Client: The target is a cellulose binding domain-containing protein from Paenibacillaceae, possibly just one domain of it: NTGLTNGTTYYYVVSASNAAGESANSSQVSATPQNVASTLVAQYKLSNANATDNQIYASFNVKNTGTTAVSLSNVKLRYYFTKDGASGLNYYLDYAQVGSGNVGGAFASASGTNADTYLELTFGAGAGSIAAGGQTGDIMIRIAKSDWSNFNEANDYSFDGTMTAFADWNKVTLFASGTLAWGIEP

The starting design is a 67-residue minibinder: LPETEIMLVRTKDGKLLRLIATKVGGKLIVTIYDYVDGPPNNPSKDPDMELPEDSTVEDILEALARR

Backbone model:
Amino acid sequence: NTGLTNGTTYYYVVSASNAAGESANSSQVSATPQNVASTLVAQYKLSNANATDNQIYASFNVKNTGTTAVSLSNVKLRYYFTKDGASGLNYYLDYAQVGSGNVGGAFASASGTNADTYLELTFGAGAGSIAAGGQTGDIMIRIAKSDWSNFNEANDYSFDGTMTAFADWNKVTLFASGTLAWGIEP
Amino acid sequence: LPETEIMLVRTKDGKLLRLIATKVGGKLIVTIYDYVDGPPNNPSKDPDMELPEDSTVEDILEALARR
Repeated sequence: NTGLTNGTTYYYVVSASNAAGESANSSQVSATPQNVASTLVAQYKLSNANATDNQIYASFNVKNTGTTAVSLSNVKLRYYFTKDGASGLNYYLDYAQVGSGNVGGAFASASGTNADTYLELTFGAGAGSIAAGGQTGDIMIRIAKSDWSNFNEANDYSFDGTMTAFADWNKVTLFASGTLAWGIEP
Repeated sequence: LPETEIMLVRTKDGKLLRLIATKVGGKLIVTIYDYVDGPPNNPSKDPDMELPEDSTVEDILEALARR
């Protein structure tokens, strides 16, 4: 929970606001006693190891490690990838423990190494809250191009071909009420 | 979301598959998951089936049987 990802994120934020361009912010920010640990954690599982087929398969779980419930309507999750062509994109929600009707998605442009697009998952009011110490459970999606052409997932920012079981993954990001709450943007 | 249909199919050797039929690119794409106790979250190693957009359940089952 105080894990390296949260320490890294806090370090980045502190250097952006005050400690500009200096050595490790933790050693220079003596007045900031501790990074506030994120209470939300994204987990990712690869549902299909084939990096060059017609669909991206990805499964997610969002954990709440805090002591108070978190309303899912304030949470957004982003998966970053390269589009590999000009065709339109669609996503398909194959399973959601919170209810498939309670999960929405939209694509948007991204920038960074190995990312020009992200899928952003959002949650409707019927998805409820993640209880303290709880989690959403599985959210399983596929992404396909309208023309059914191939993706190349090997260079996708959020892709990891070794993630065959759910594990915390900081290359899938979470936002809480518009503020980055978990992970590292590309 | 595009139109989607979900089927549970038991194979001759007793394996349970979850099939999800999606209309994409003028085709019916049938995605195949191995279904074990709990959520159907393990894709089959079998490739997706590509069928005509107007394929019926019988057409899907016949295509599955032929592979």

Where do they meet?

Consultant: Mostly on the target's strands. Binder strands lie across target Y57, Y92, D94, M140 and R142 and reach loop residue W148, while a binder loop touches target Y95, D138 and S47. All structures and outcomes here are computed predictions, with no laboratory measurement behind them. Each trial is compared with the baseline, the best design so far.

Client: What happens with V to I at position 24 and V to I at position 57?

Consultant: The pair is predicted to weaken binding. Binder V24 rests against target W148, while binder V57 sits in a helix without steady target contact. The variant has no reliable placement, so the mutations' effects can't be separated.

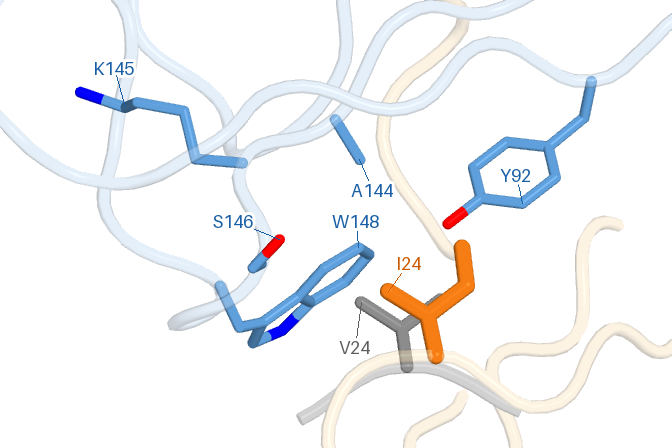
V to I at position 24, overlaid near target Y92 and W148, with the old side chain gray, the new orange and target residues blue. Only one of the repeated predictions is pictured each time, with dashes for its possible hydrogen bonds; a bond that most other predictions lack is treated as absent in the text.

Client: What about I to Y at position 20 with Y to F at position 33?

Consultant: That underperforms in silico. Both strand residues touch target D94, and Y33 also hydrogen-bonds to it. Phenylalanine lacks the necessary hydroxyl and tyrosine at 20 adds bulk; either might explain why the docking becomes uncertain.

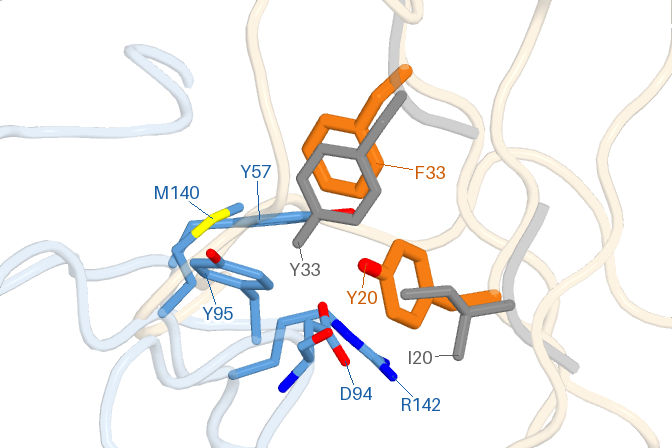
I to Y at position 20 and Y to F at position 33, overlaid near target D94 and M140.

Client: And V to A at position 24?

Consultant: It is predicted to weaken binding, and no dependable pose emerges. Alanine probably offers target W148 too little nonpolar surface.

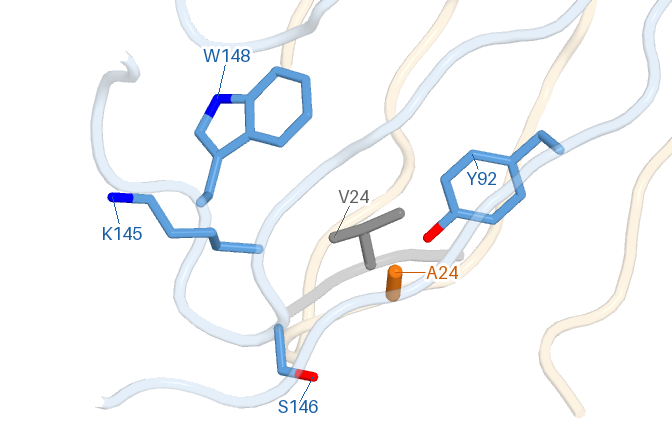
V to A at position 24, overlaid near target Y92 and W148.

Client: Take I to M at position 29 and Y to L at position 33.

Consultant: Together they underperform in silico, leaving the arrangement unresolved. Flexible methionine replaces a branched strand residue lying against target W148, and leucine cannot hydrogen-bond to target D94. Either could matter.

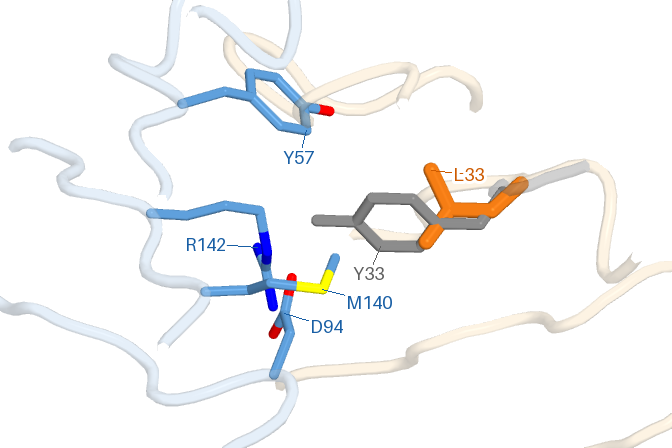
Y to L at position 33, overlaid near target D94 and M140.

Client: How do T to Y at position 22 and P to Y at position 40 fare?

Consultant: They are predicted to weaken binding. Binder T22 touches target Y92 and hydrogen-bonds to R142; P40, in the loop, leans on target Y95. Large rings may not fit these places, though the uncertain pose cannot confirm that.

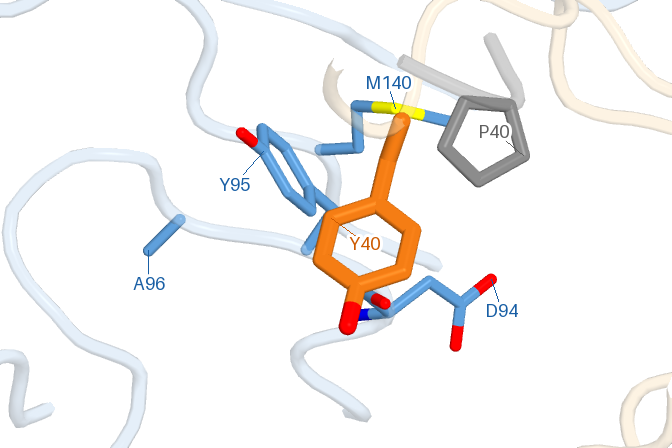
P to Y at position 40, overlaid near target Y95 and M140.

Client: Suppose we combine Y to M at position 33 and E to Y at position 50.

Consultant: The variant underperforms in silico, without a credible docking. It replaces the hydrogen-bond partners of target D94 and W148 at once, so either loss could be responsible.

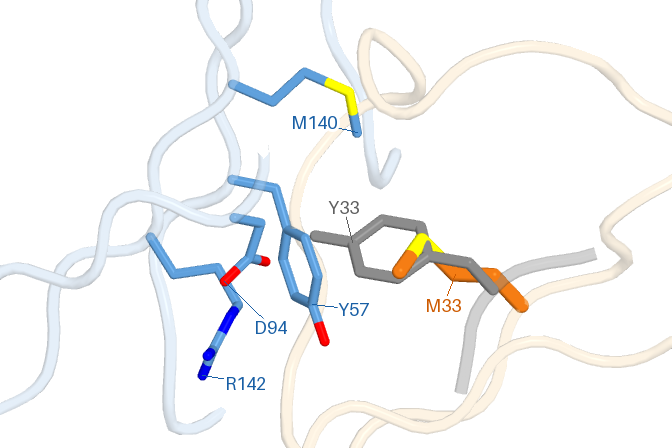
Y to M at position 33, overlaid near target D94 and M140.

Client: What does P to V at position 40 do?

Consultant: This mutation is predicted to weaken binding, and the placement is unreliable. Valine is also nonpolar, so proline's contribution may be its rigid ring, shaping the loop against target Y95.

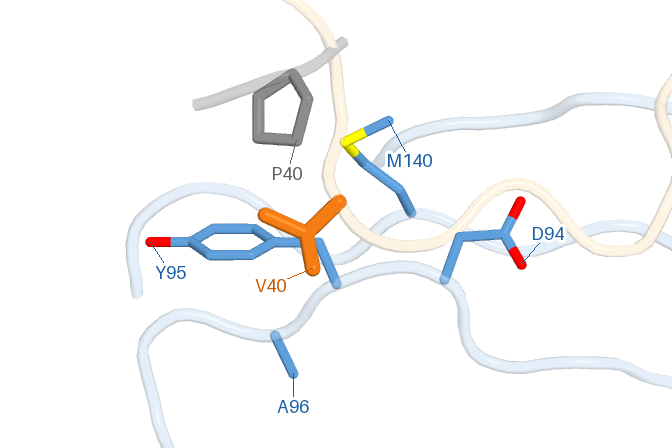
P to V at position 40, overlaid near target Y95.

Client: And R to H at position 18 with P to Y at position 43?

Consultant: They underperform in silico, with no trustworthy pose. Histidine may be too short to repeat R18's hydrogen bond to the backbone of target D94, or tyrosine may disturb the loop where P43 meets target S47.

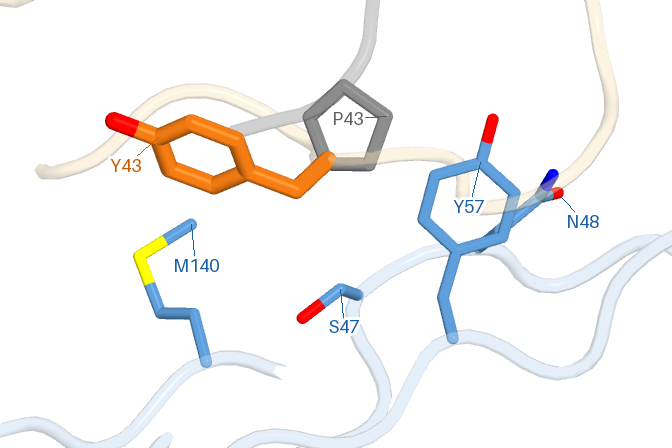
P to Y at position 43, overlaid near target S47 and N48.

Client: What of Y to R at position 33 with D to E at position 48?

Consultant: The combination is predicted to weaken binding. Arginine could pair with target D94 but would also approach positive R142. Glutamate lengthens a loop side chain that hydrogen-bonds to target Q55 and Y57. Without a settled pose, neither explanation is established.

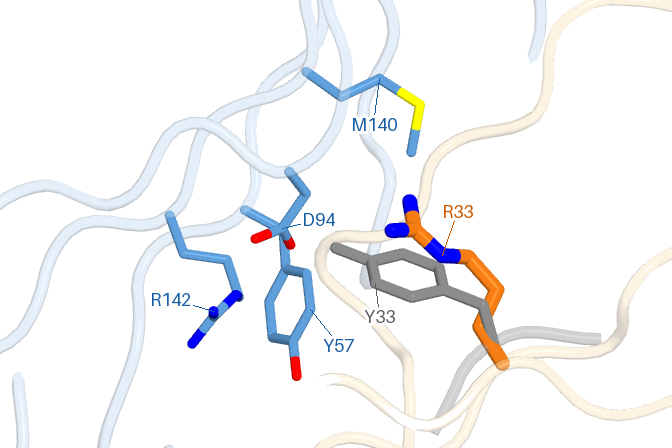
Y to R at position 33, overlaid near target D94 and R142.

Client: How about V to I at position 57 alone?

Consultant: It underperforms in silico and docks uncertainly. This binder helix position has no steady target contact, so the contacts don't explain it. It may, however, account for the first trial's outcome.

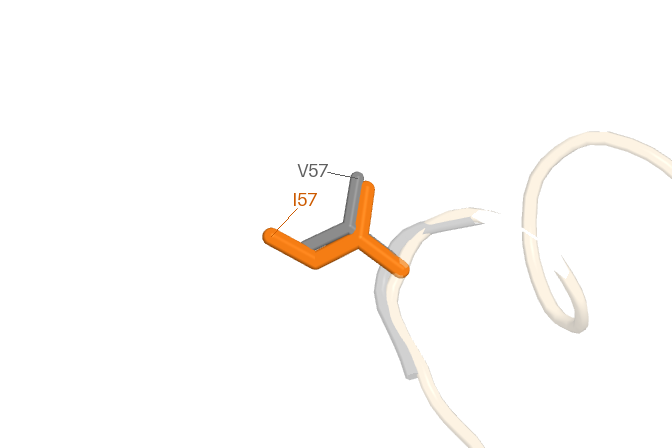
V to I at position 57, overlaid, with no target residue near enough to draw.

Client: What comes of I to P at position 6 and P to E at position 39?

Consultant: They are predicted to strengthen binding greatly, and both enter the baseline. Strand position 6 has no steady target contact before or after. Position 39 trades packing on target Y95 and D138 for a negative charge near D138, normally unfavorable. The binder shifts, bringing its P47 against target Y57. The contacts don't readily explain so large a gain, and neither mutation can take sole credit.

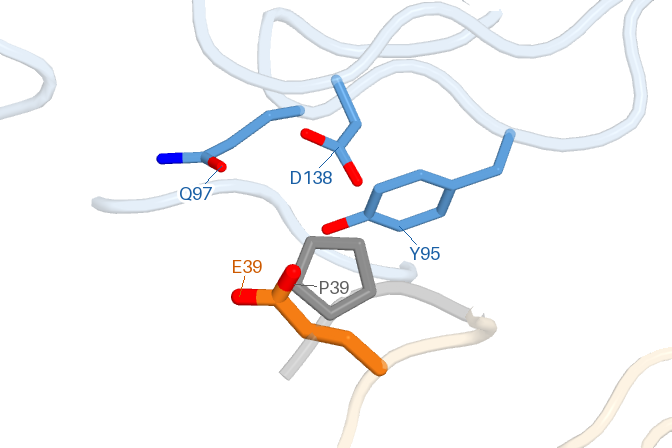
P to E at position 39, overlaid near target Y95, Q97 and D138.

Client: And I to N at position 29?

Consultant: It underperforms the new baseline by a wide margin in silico, and the pose becomes unreliable. Polar asparagine is probably a poor substitute for isoleucine against the ring of target W148.

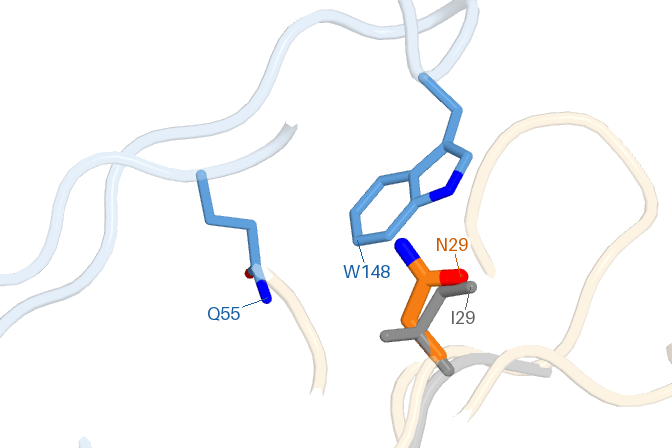
I to N at position 29, overlaid near target Q55 and W148.

Client: Consider T to Q at position 22 with E to N at position 39.

Consultant: The pair is predicted to weaken binding sharply, with no convincing placement. Asparagine removes the like charge near target D138, yet any relief is outweighed. Longer glutamine may spoil threonine's fit with target Y92 and R142, or E39 may be useful despite its charge.

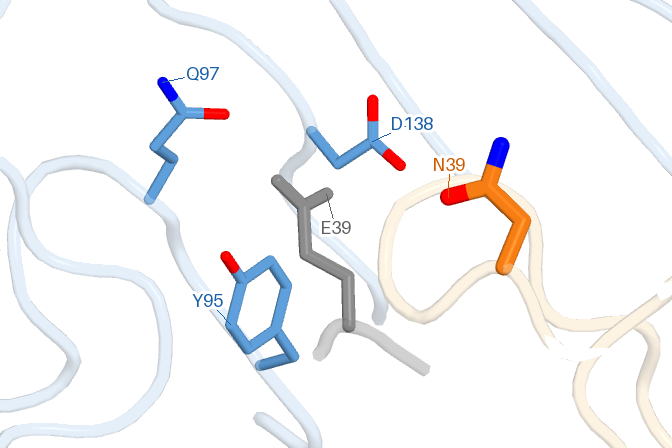
E to N at position 39, overlaid near target Y95 and D138.

Client: What about N to F at position 42 and L to Y at position 61?

Consultant: These underperform in silico. Binder N42, in the loop, touches target S47 and hydrogen-bonds to K45. Phenylalanine loses that bond but spreads across target S47, N48, Y57 and M140. The binder moves, losing T31's hydrogen bond to target R142, P40's contact with M140 and P43's with Y57. The added packing may not repay those losses, although helix position 61, without steady contact either way, could also contribute.

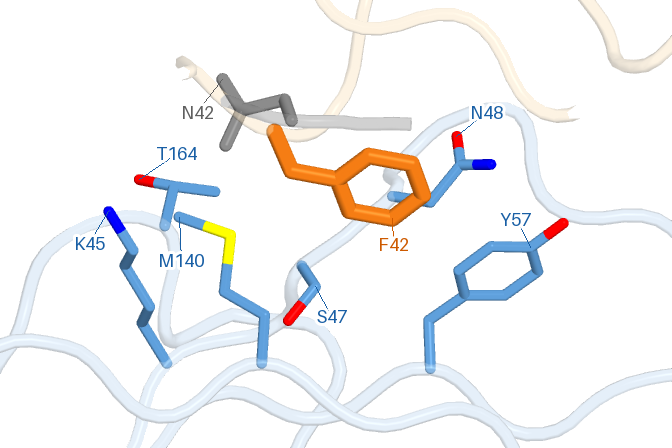
N to F at position 42, beside target K45, S47, N48, Y57 and M140.

Client: And V to I at position 24 by itself?

Consultant: It outperforms the baseline in silico and is carried forward. Isoleucine keeps valine's present contacts with target Y92 and W148 and also reaches A144, probably filling this nonpolar patch better. The pose shifts: binder T31 gains a hydrogen bond to target Y57, while P43 and P47 leave that ring and N42 loses its bond to target K45. The first trial paired this mutation with another, on a different baseline, which may have hidden the benefit.

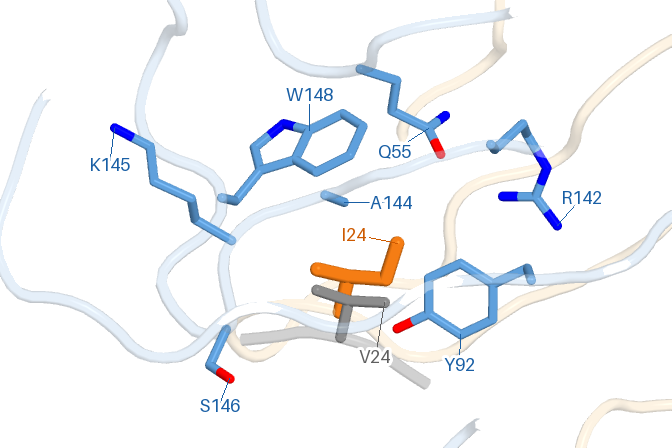
V to I at position 24, beside target Y92, A144 and W148.

Client: How does T to W at position 31 fare?

Consultant: It is predicted to weaken binding severely. This strand threonine fits against target Y57 and R142, hydrogen-bonding to Y57. Tryptophan is probably too large there, and no reliable pose remains.

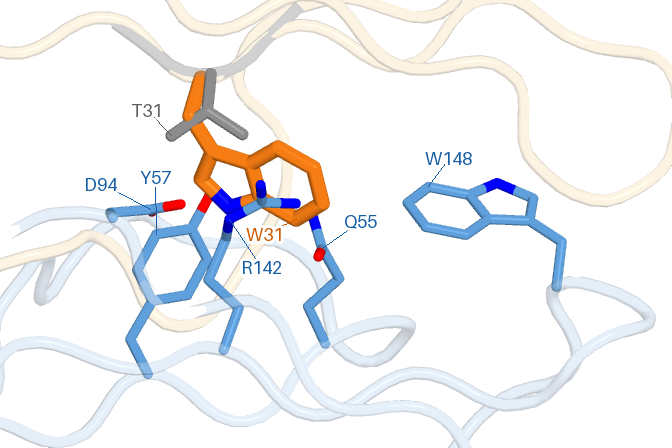
T to W at position 31, overlaid near target Y57 and R142.

Client: What about R to F at position 18 with N to T at position 42?

Consultant: The pair outperforms the baseline in silico, and both are kept. F18 only grazes target D94, giving up arginine's hydrogen bond to its backbone. Where N42 just brushes target S47, T42 nestles against S47 and M140 and hydrogen-bonds to K45, including through the backbone. Binder P43 gains contact with target L46, N48 and A49. A better-seated loop is a plausible cause, but neither mutation is isolated.

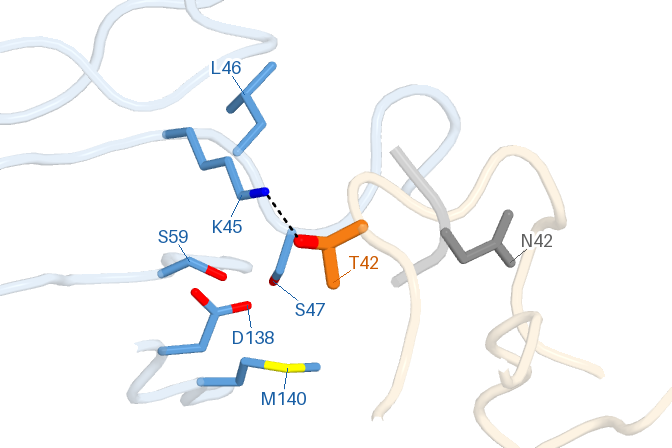
N to T at position 42, overlaid near target K45, S47 and M140.

Client: Which design is best overall?

Consultant: That one, which far outperforms the start in silico and has a confidently modelled interface: LPETEPMLVRTKDGKLLFLIATKIGGKLIVTIYDYVDGEPNTPSKDPDMELPEDSTVEDILEALARR

It carries P6, F18, I24, E39 and T42. In this model, P6 touches target A16 and E39 hydrogen-bonds to target Y95.

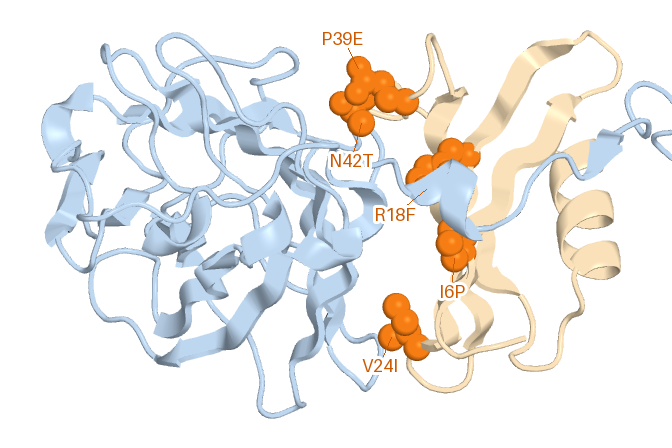
The final complex, with the target pale blue, the binder pale orange and changed side chains as orange spheres.

Client: So what does this target want from a binder?

Consultant: The predictions favor branched nonpolar side chains at binder positions 24 and 29 against target W148, and small threonines at 22 and 31 beside target Y92, Y57 and R142. They favor keeping binder Y33 for target D94, D48 for Q55 and Y57, and E50 for W148, although those are only changed in pairs. In the loop, they favor proline at 40 and, less certainly, E39, T42 and P43, meeting target Y95, M140 and the stretch from K45 to A49. They argue against shrinking 24, making 29 polar or putting a bulky ring at 31, and suggest caution even at positions away from the interface, such as binder 57.